The target is a DUF2716 domain-containing protein from Streptomycetaceae.

Target sequence: MGEPRRPEESPLFAPFAELVRVAHAEPLLRQLYPWTGMWELHFSRCTEIRHTWDIPYIGTLGDGRYCVEGPCRTSPRIAETDNAQAAVTIVIDHLPPHCGPAFIGNAEELAAYERAQDSR

Starting antibody Fv, numbered sequentially along each chain: VH: QVQLVQSGAEVKKPGSSVKVSCKASGYTFSSHDISWVRQAPGQGLEWMGRIIHRQDAANYAQKFQGRVTITADKSTSTAYMELSSLRSEDTAVYYCAREPNHDEDGDYDEYWGQGTTVTVSS VL: QSVLTQPPSASGTPGQRVTISCSGSSSNFESGELNWYQQLPGTAPKLLIYDIIMRARGVPDRFSGSKSGTSASLAISGLQSEDEADYYCAAIDRSIKSWVFGGGIKLTVL

Modelled complex:
């Protein structure tokens, strides 16, 4: 007999679920396209792959704290926080100017759209 | 059933390149990233890198940066690992592995290919 | 530093409990994503434990994982002859976004 443990028993699950709940409560983040991986929460300004990666993302630490990283994979860590709200607030403070609802399309199409808008 | 089937064994000369394929089936290919791990004879496991589907890009271990190229072809559900400038110490079994997906309805199981033996000898 | 440390070998007799250790740096362990793999000769590695304590599908509950500080352990209770294998720990180093493996430990069942 070797039934697997349920996902919610992972020490990473509860902190991550709380992070998702807190982020979902924020209108500025709810309008973006969220994606996850490696217990990290990311936000894309577009809906289709290739996604944008110009917004900081939040990872869970094994001790229930959070780290705010990016936006670039090589960027220095922005912060470590004791709670999800603090991490989410930092992401909101780092949103690109005029960040609006997620664009239906990929990152290249979004860039073309933004260039056309900036011709004003 | 999730299955990863790798290309067959290769014998290569020093200085050449090898490209190993990993054909995935039984799941939506772009929903899980693919890692590559190698193991030299009598040695431990060594992570080489992964394909990140959402970025259409790879993440490489520092040791292999500049010599390894990891790609994927979504139309054939196949991942590839190419290692260039081969040396005798690159003799190893090369594995692909499907990483778990931590989405709410995600598949947390990890699956490995059968391995591809690459022998580098003069 | 960028490599997890495991003793090269361990042994036990059937029915015993053995503990296999793995140590690393704080950056290796900060994510809490720490796995254990079993590898039988001539086969691909098999995931036993993920996220420190989570047993993979089909793994008997006599296998258990734990962590204290920068040291992790795989415990095998009721040791059986088929448990004779190589065991690897692996962790995600979040600073370099890479999996890092331990050197492996050969478990002999006598």
């Amino acid at each position: 007999m070797g039934e697997p443990r349920r996902p919610e028993e992972s020490p990473l699950f509860a902190p991550f679920a709380e992070l998702v709940r807190v982020a979902h409560a924020e209108p500025l983040l709810r309008q973006l396209y969220p994606w996850t991986g490696m217990w990290e929460l990311h936000f894309s300004r577009c809906t289709e792959i290739r996604h944008t990666w110009d917004i900081p993302y939040i990872g869970t630490l094994g001790d229930g704290r959070y780290c705010v990283e990016g936006p670039c994979r090589t960027s220095p860590r922005i912060a470590e926080t004791d709670n999800a709200q603090a991490a989410v607030t930092i992401v909101i403070d780092h949103l690109p100017p005029h960040c609006g609802p997620a664009f239906i399309g990929n990152a290249e199409e979004l860039a073309a759209y933004e260039r056309a808008q900036d011709s004003r | 059933q999730v299955q990863l089937v790798q290309s067959g064994a290769e014998v290569k000369k020093p200085g050449s390149s090898v490209k190993v394929s990993c054909k995935a089936s039984g799941y939506t290919f772009s929903s899980h990233d693919i890692s590559w791990v190698r193991q030299a004879p009598g040695q431990g496991l060594e992570w080489m890198g992964r394909i990140i589907h959402r970025q259409d890009a790879a993440n490489y271990a520092q040791k292999f940066q500049g010599r390894v190229t990891i790609t994927a072809d979504k139309s054939t559900s196949t991942a590839y690992m190419e290692l260039s400038s081969l040396r005798s110490e690159d003799t190893a079994v090369y594995y692909c592995a499907r990483e778990p997906n931590h989405d709410e309805d995600g598949d947390y199981d990890e699956y490995w290919g059968q391995g591809t033996t690459v022998t580098v000898s003069s | 530093q960028s490599v997890l440390t495991q003793p090269p070998s361990a042994s036990g007799t059937p029915g015993q409990r053995v503990t296999i250790s793995c140590s690393g740096s704080s950056s290796n362990f900060e994510s809490g994503e720490l796995n254990w793999y079993q590898q039988l000769p001539g086969t691909a590695p098999k995931l036993l434990i993920y996220d420190i304590i989570m047993r993979a599908r089909g793994v008997p509950d006599r296998f258990s994982g734990s962590k204290s500080g920068t040291s992790a352990s795989l415990a095998i209770s009721g040791l059986q002859s088929e448990d004779e294998a190589d065991y690897y720990c692996a962790a995600i180093d979040r600073s370099i976004k890479s999996w890092v493996f331990g050197g492996g430990i050969k478990l002999t069942v006598l």

All structures and binding outcomes here are computed, and none has been checked by experiment.

## Step 1: light E30D

Light E30, in CDR-L1, touches target L61, hydrogen-bonds backbone to backbone with G62 and forms a salt bridge with R77, close to the target's acidic E80. Shortening it to aspartate is expected to hurt, so the starting design stays. D30 cannot be placed reliably. Since the charge is unchanged, the likely problem is insufficient reach toward target R77.

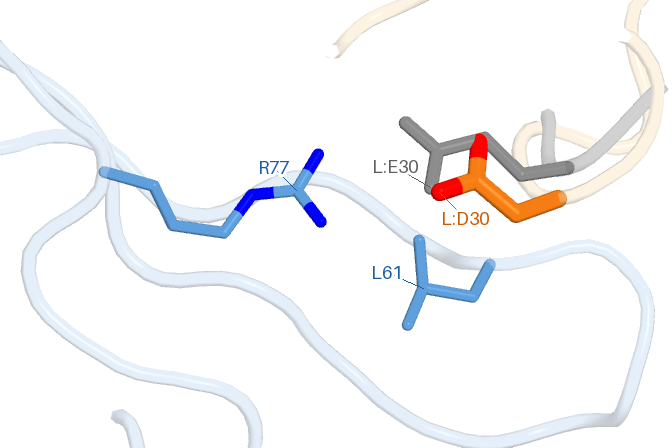
Light E30D beside target L61 and R77, with the old side chain gray, the new one orange and target residues blue. These views use one predicted model apiece and draw its polar contacts as dashes; the description keeps to bonds found in a majority of the models.

## Step 2: heavy H102Y

Tyrosine replaces heavy H102, a CDR-H3 residue resting against target W39. The variant is predicted to bind better and becomes the best design so far. Y102 keeps that contact, and heavy Q55 gains a hydrogen bond to the backbone of target H51. The larger ring may cover the tryptophan more fully.

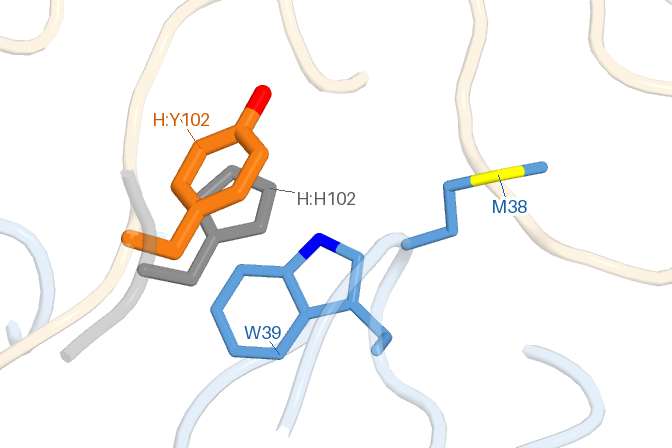
Heavy H102Y with target M38 and W39.

## Step 3: heavy R54I

In CDR-H2, heavy R54 lies against target W35 and shares a backbone hydrogen bond with H51. Isoleucine is predicted to be tolerated, but brings no gain and is not kept. I54 touches both target residues and retains a backbone bond to H51, while heavy Q55 loses its own bond there. The positive charge appears dispensable.

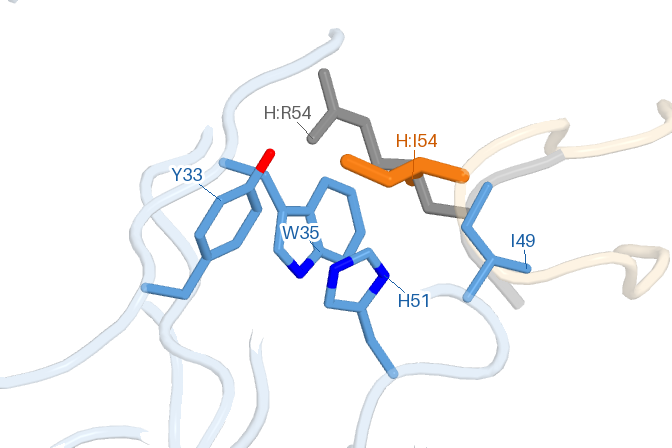
Heavy R54I with target Y33, W35, I49 and H51.

## Step 4: heavy Q55K

Heavy Q55 contacts target W53 and bonds to the backbone of H51. With lysine here, the modelled interaction is about as strong, and glutamine stays. K55 gives up the hydrogen bond and lies against target W35 and W53, while several other contacts shift. Packing along the lysine's long chain may offset what is lost.

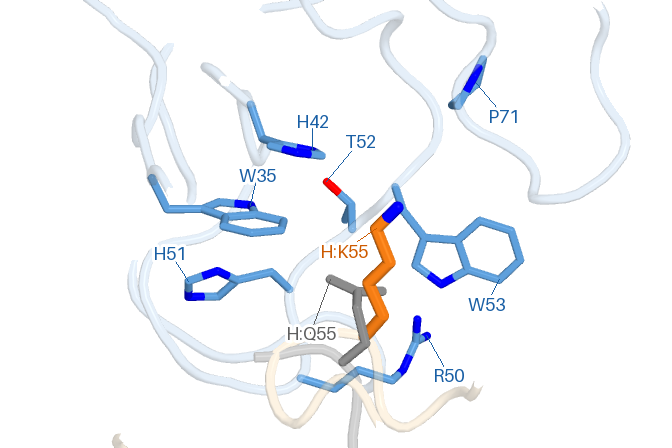
Heavy Q55K among target residues including W35, H51 and W53.

## Step 5: light R55E

This mutation reverses the charge of light R55, which sits in CDR-L2 near the similarly positive target R5. It scores level with the best design so far and is set aside. E55 forms a salt bridge with R5, but the heavy chain loses some CDR-H2 contacts. These effects may cancel, or water may screen the charges enough that they matter little.

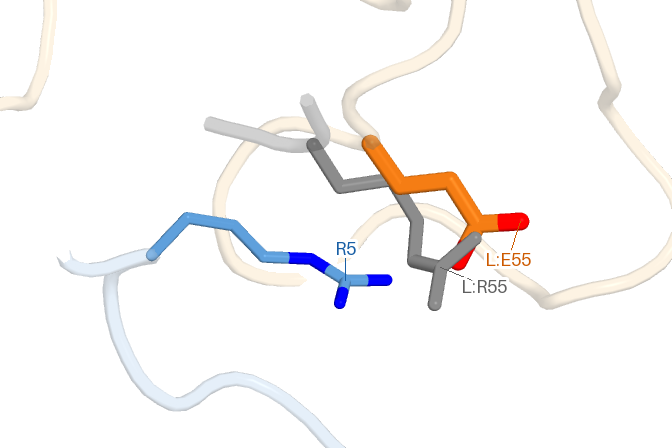
Light R55E beside target R5.

## Step 6: light S31D

Light S31, in CDR-L1, only grazes target L12, T60 and G62. Aspartate is predicted to be severely damaging, so serine remains. The position of D31 is too uncertain for contacts to explain the loss. One possibility is that a larger, charged group fits poorly so close to the target.

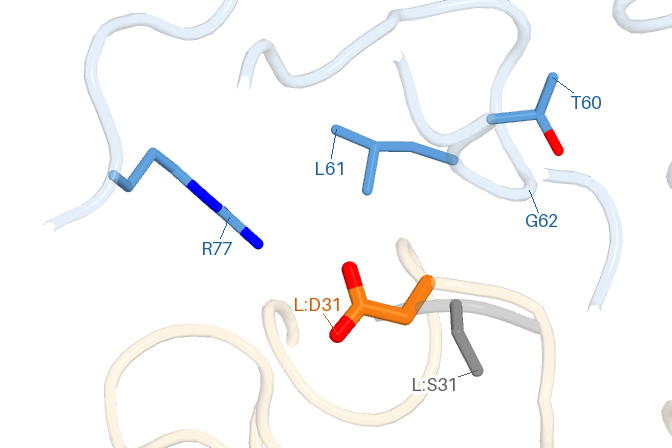
Light S31D with target T60, L61, G62 and R77.

## Step 7: light E33I

Light E33, also in CDR-L1, leans on target W39. When it becomes isoleucine, the modelled interaction gets much stronger, and the mutation is carried forward with heavy H102Y. I33 packs against both target M38 and W39, and contacts elsewhere rearrange, with heavy E104 now reaching target F13. A branched hydrocarbon probably suits the methionine and tryptophan better than a carboxylate, which is costly to remove from water.

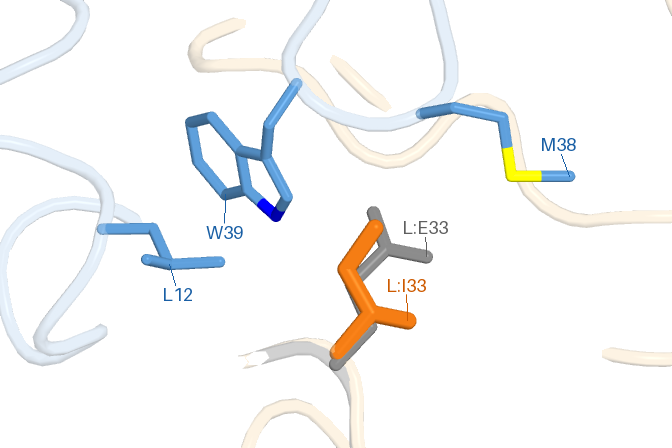
Light E33I with target L12, M38 and W39.

## Step 8: heavy H53L

Leucine replaces heavy H53, a CDR-H2 residue in marginal contact with target I49. The change is expected to neither help nor hurt and is not adopted. L53 is just as peripheral, which suggests that this side chain contributes little to the interface.

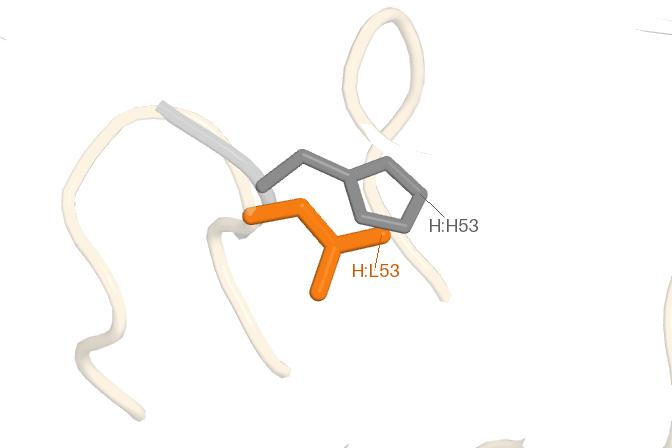
Heavy H53L, with no target residue near enough to draw.

## Step 9: light S31R

Light S31, now brushing target L12, T60, L61 and G62, becomes arginine. This variant scores below the best design so far and is dropped. R31 hydrogen-bonds to the backbones of target M38 and T60 and forms a salt bridge with E40. However, light R94 loses its own bonds to M38 and E40 and ends up near the positive target R77. The two binder arginines seem to compete for one site. Together with S31D, this suggests that light position 31 is best kept small and neutral.

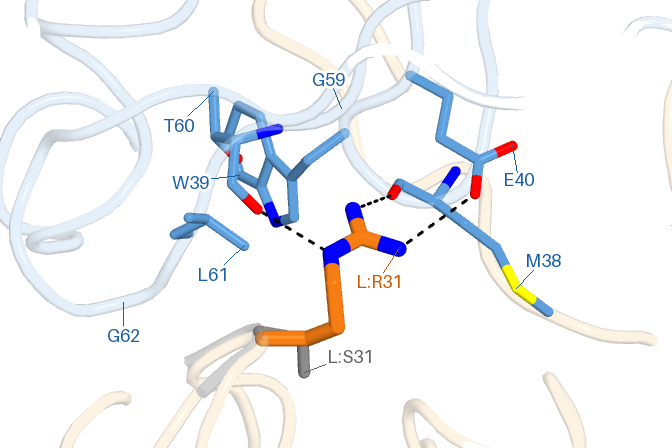
Light S31R among target residues including M38, E40 and T60.

## Step 10: heavy R54Y

Heavy R54 now touches target W35, I49 and H51, with a backbone pairing and a further hydrogen bond to H51. Tyrosine leaves predicted binding essentially unchanged, and arginine is retained. Y54 preserves the packing and the backbone pairing but not the extra bond. As with isoleucine, bulk and backbone position appear to be enough.

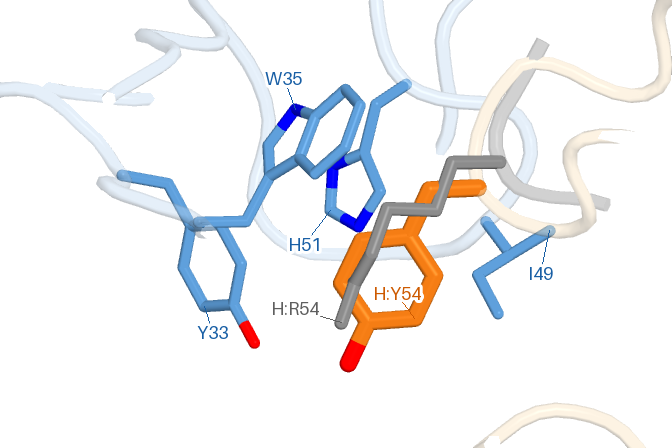
Heavy R54Y with target Y33, W35, I49 and H51.

## Step 11: light R94N

From CDR-L3, light R94 forms a salt bridge with target E40, bonds to the backbones of M38 and T60 and rests on G59. With asparagine instead, the design is predicted to bind far worse, and the mutation is discarded. No dependable placement emerges for N94. A short, neutral amide presumably can neither span the same distance nor replace the charge pair.

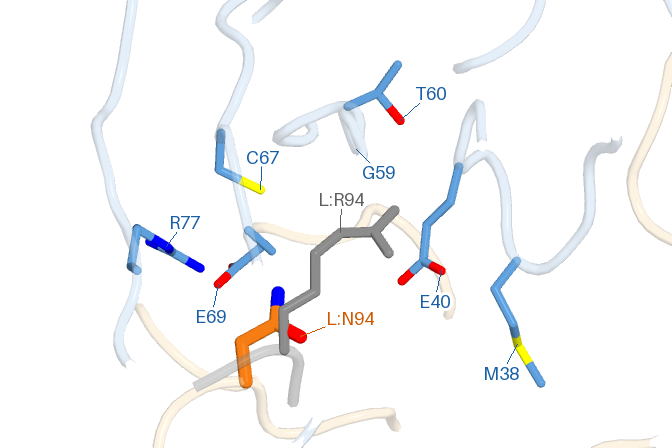
Light R94N laid onto the earlier design's pose, with target residues including M38, E40 and T60.

## Step 12: light R94K

The same light R94, with its links to target E40, M38 and T60, is changed to lysine. This is predicted to be tolerated without improvement, so arginine stays. K94 keeps the salt bridge with E40 and touches target C67, but lacks the bonds to the target backbone. Set against asparagine, this points to a long, positive side chain as the main requirement.

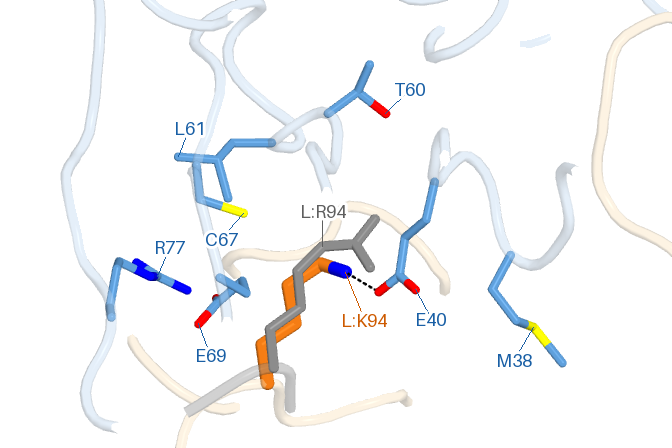
Light R94K with target residues including E40, T60 and C67.

## Step 13: heavy D103Y

Heavy D103, in CDR-H3, touches and hydrogen-bonds to target T36. The tyrosine variant scores about the same as the best design so far and is not taken forward. Y103 instead meets a hydrophobic patch of target F13, F16 and V20, while heavy E104 loses contact with F13. The new packing may simply balance the lost interactions.

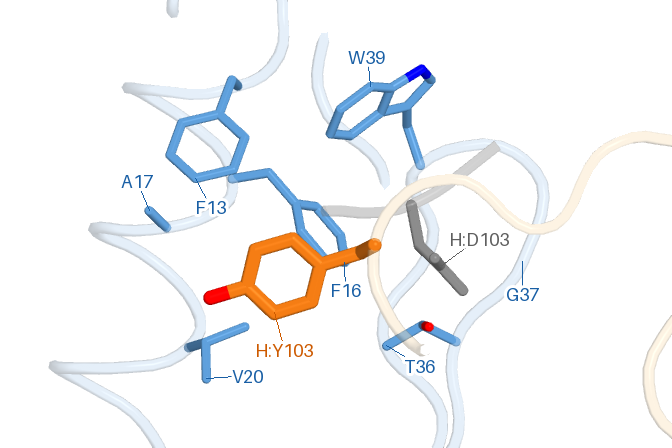
Heavy D103Y with target residues including F13, F16, V20 and T36.

## Step 14: light I92Y

Light I92, in CDR-L3, sits against target M38. Tyrosine here is predicted to be advantageous and is kept. Y92 still contacts M38, and aromatic rings often pair well with methionine's sulfur, which may account for the gain. Changes elsewhere could also contribute: heavy Y108 reaches target R5 and R6, light Y50 reaches R5, and heavy R50 is no longer close to the like charge of target R73.

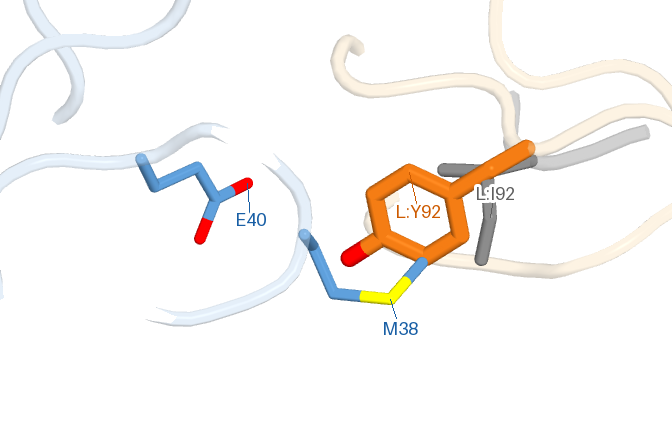
Light I92Y with target M38 and E40.

## The resulting design

The best design overall combines heavy H102Y, light E33I and light I92Y. It is predicted to bind far better than the start, with a confidently modelled interface.

Final sequence: VH: QVQLVQSGAEVKKPGSSVKVSCKASGYTFSSHDISWVRQAPGQGLEWMGRIIHRQDAANYAQKFQGRVTITADKSTSTAYMELSSLRSEDTAVYYCAREPNYDEDGDYDEYWGQGTTVTVSS VL: QSVLTQPPSASGTPGQRVTISCSGSSSNFESGILNWYQQLPGTAPKLLIYDIIMRARGVPDRFSGSKSGTSASLAISGLQSEDEADYYCAAYDRSIKSWVFGGGIKLTVL

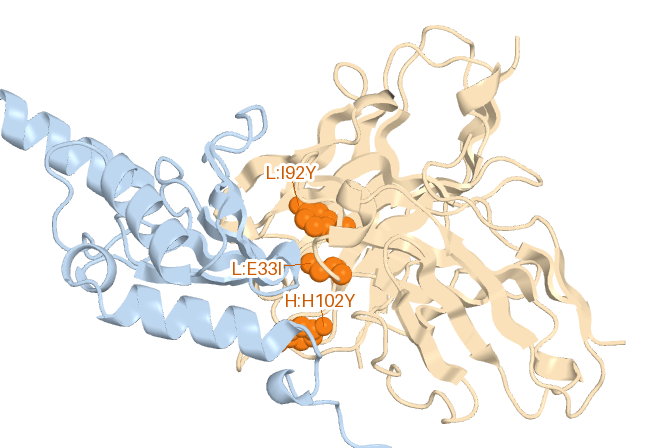
The whole final complex, with the target pale blue, the binder pale orange and side chains that differ from the start as orange spheres.

## What this target wants

The predictions favor hydrophobic and aromatic side chains around target M38 and W39. Every retained mutation touches this patch: isoleucine at light 33, which gives the largest predicted gain, and tyrosines at heavy 102 and light 92.

They also favor a long, positive residue at light 94, either arginine or lysine, to pair with target E40, and glutamate at light 30 to reach target R77. Shorter replacements at these positions are expected to hurt. So are larger, charged residues in place of light S31, even when they make new bonds.

Heavy 53, 54, 55 and 103 and light 55 accept the substitutions tried without predicted benefit. The modelled interface rewards covering the methionine and tryptophan while leaving the salt bridges to target E40 and R77 undisturbed.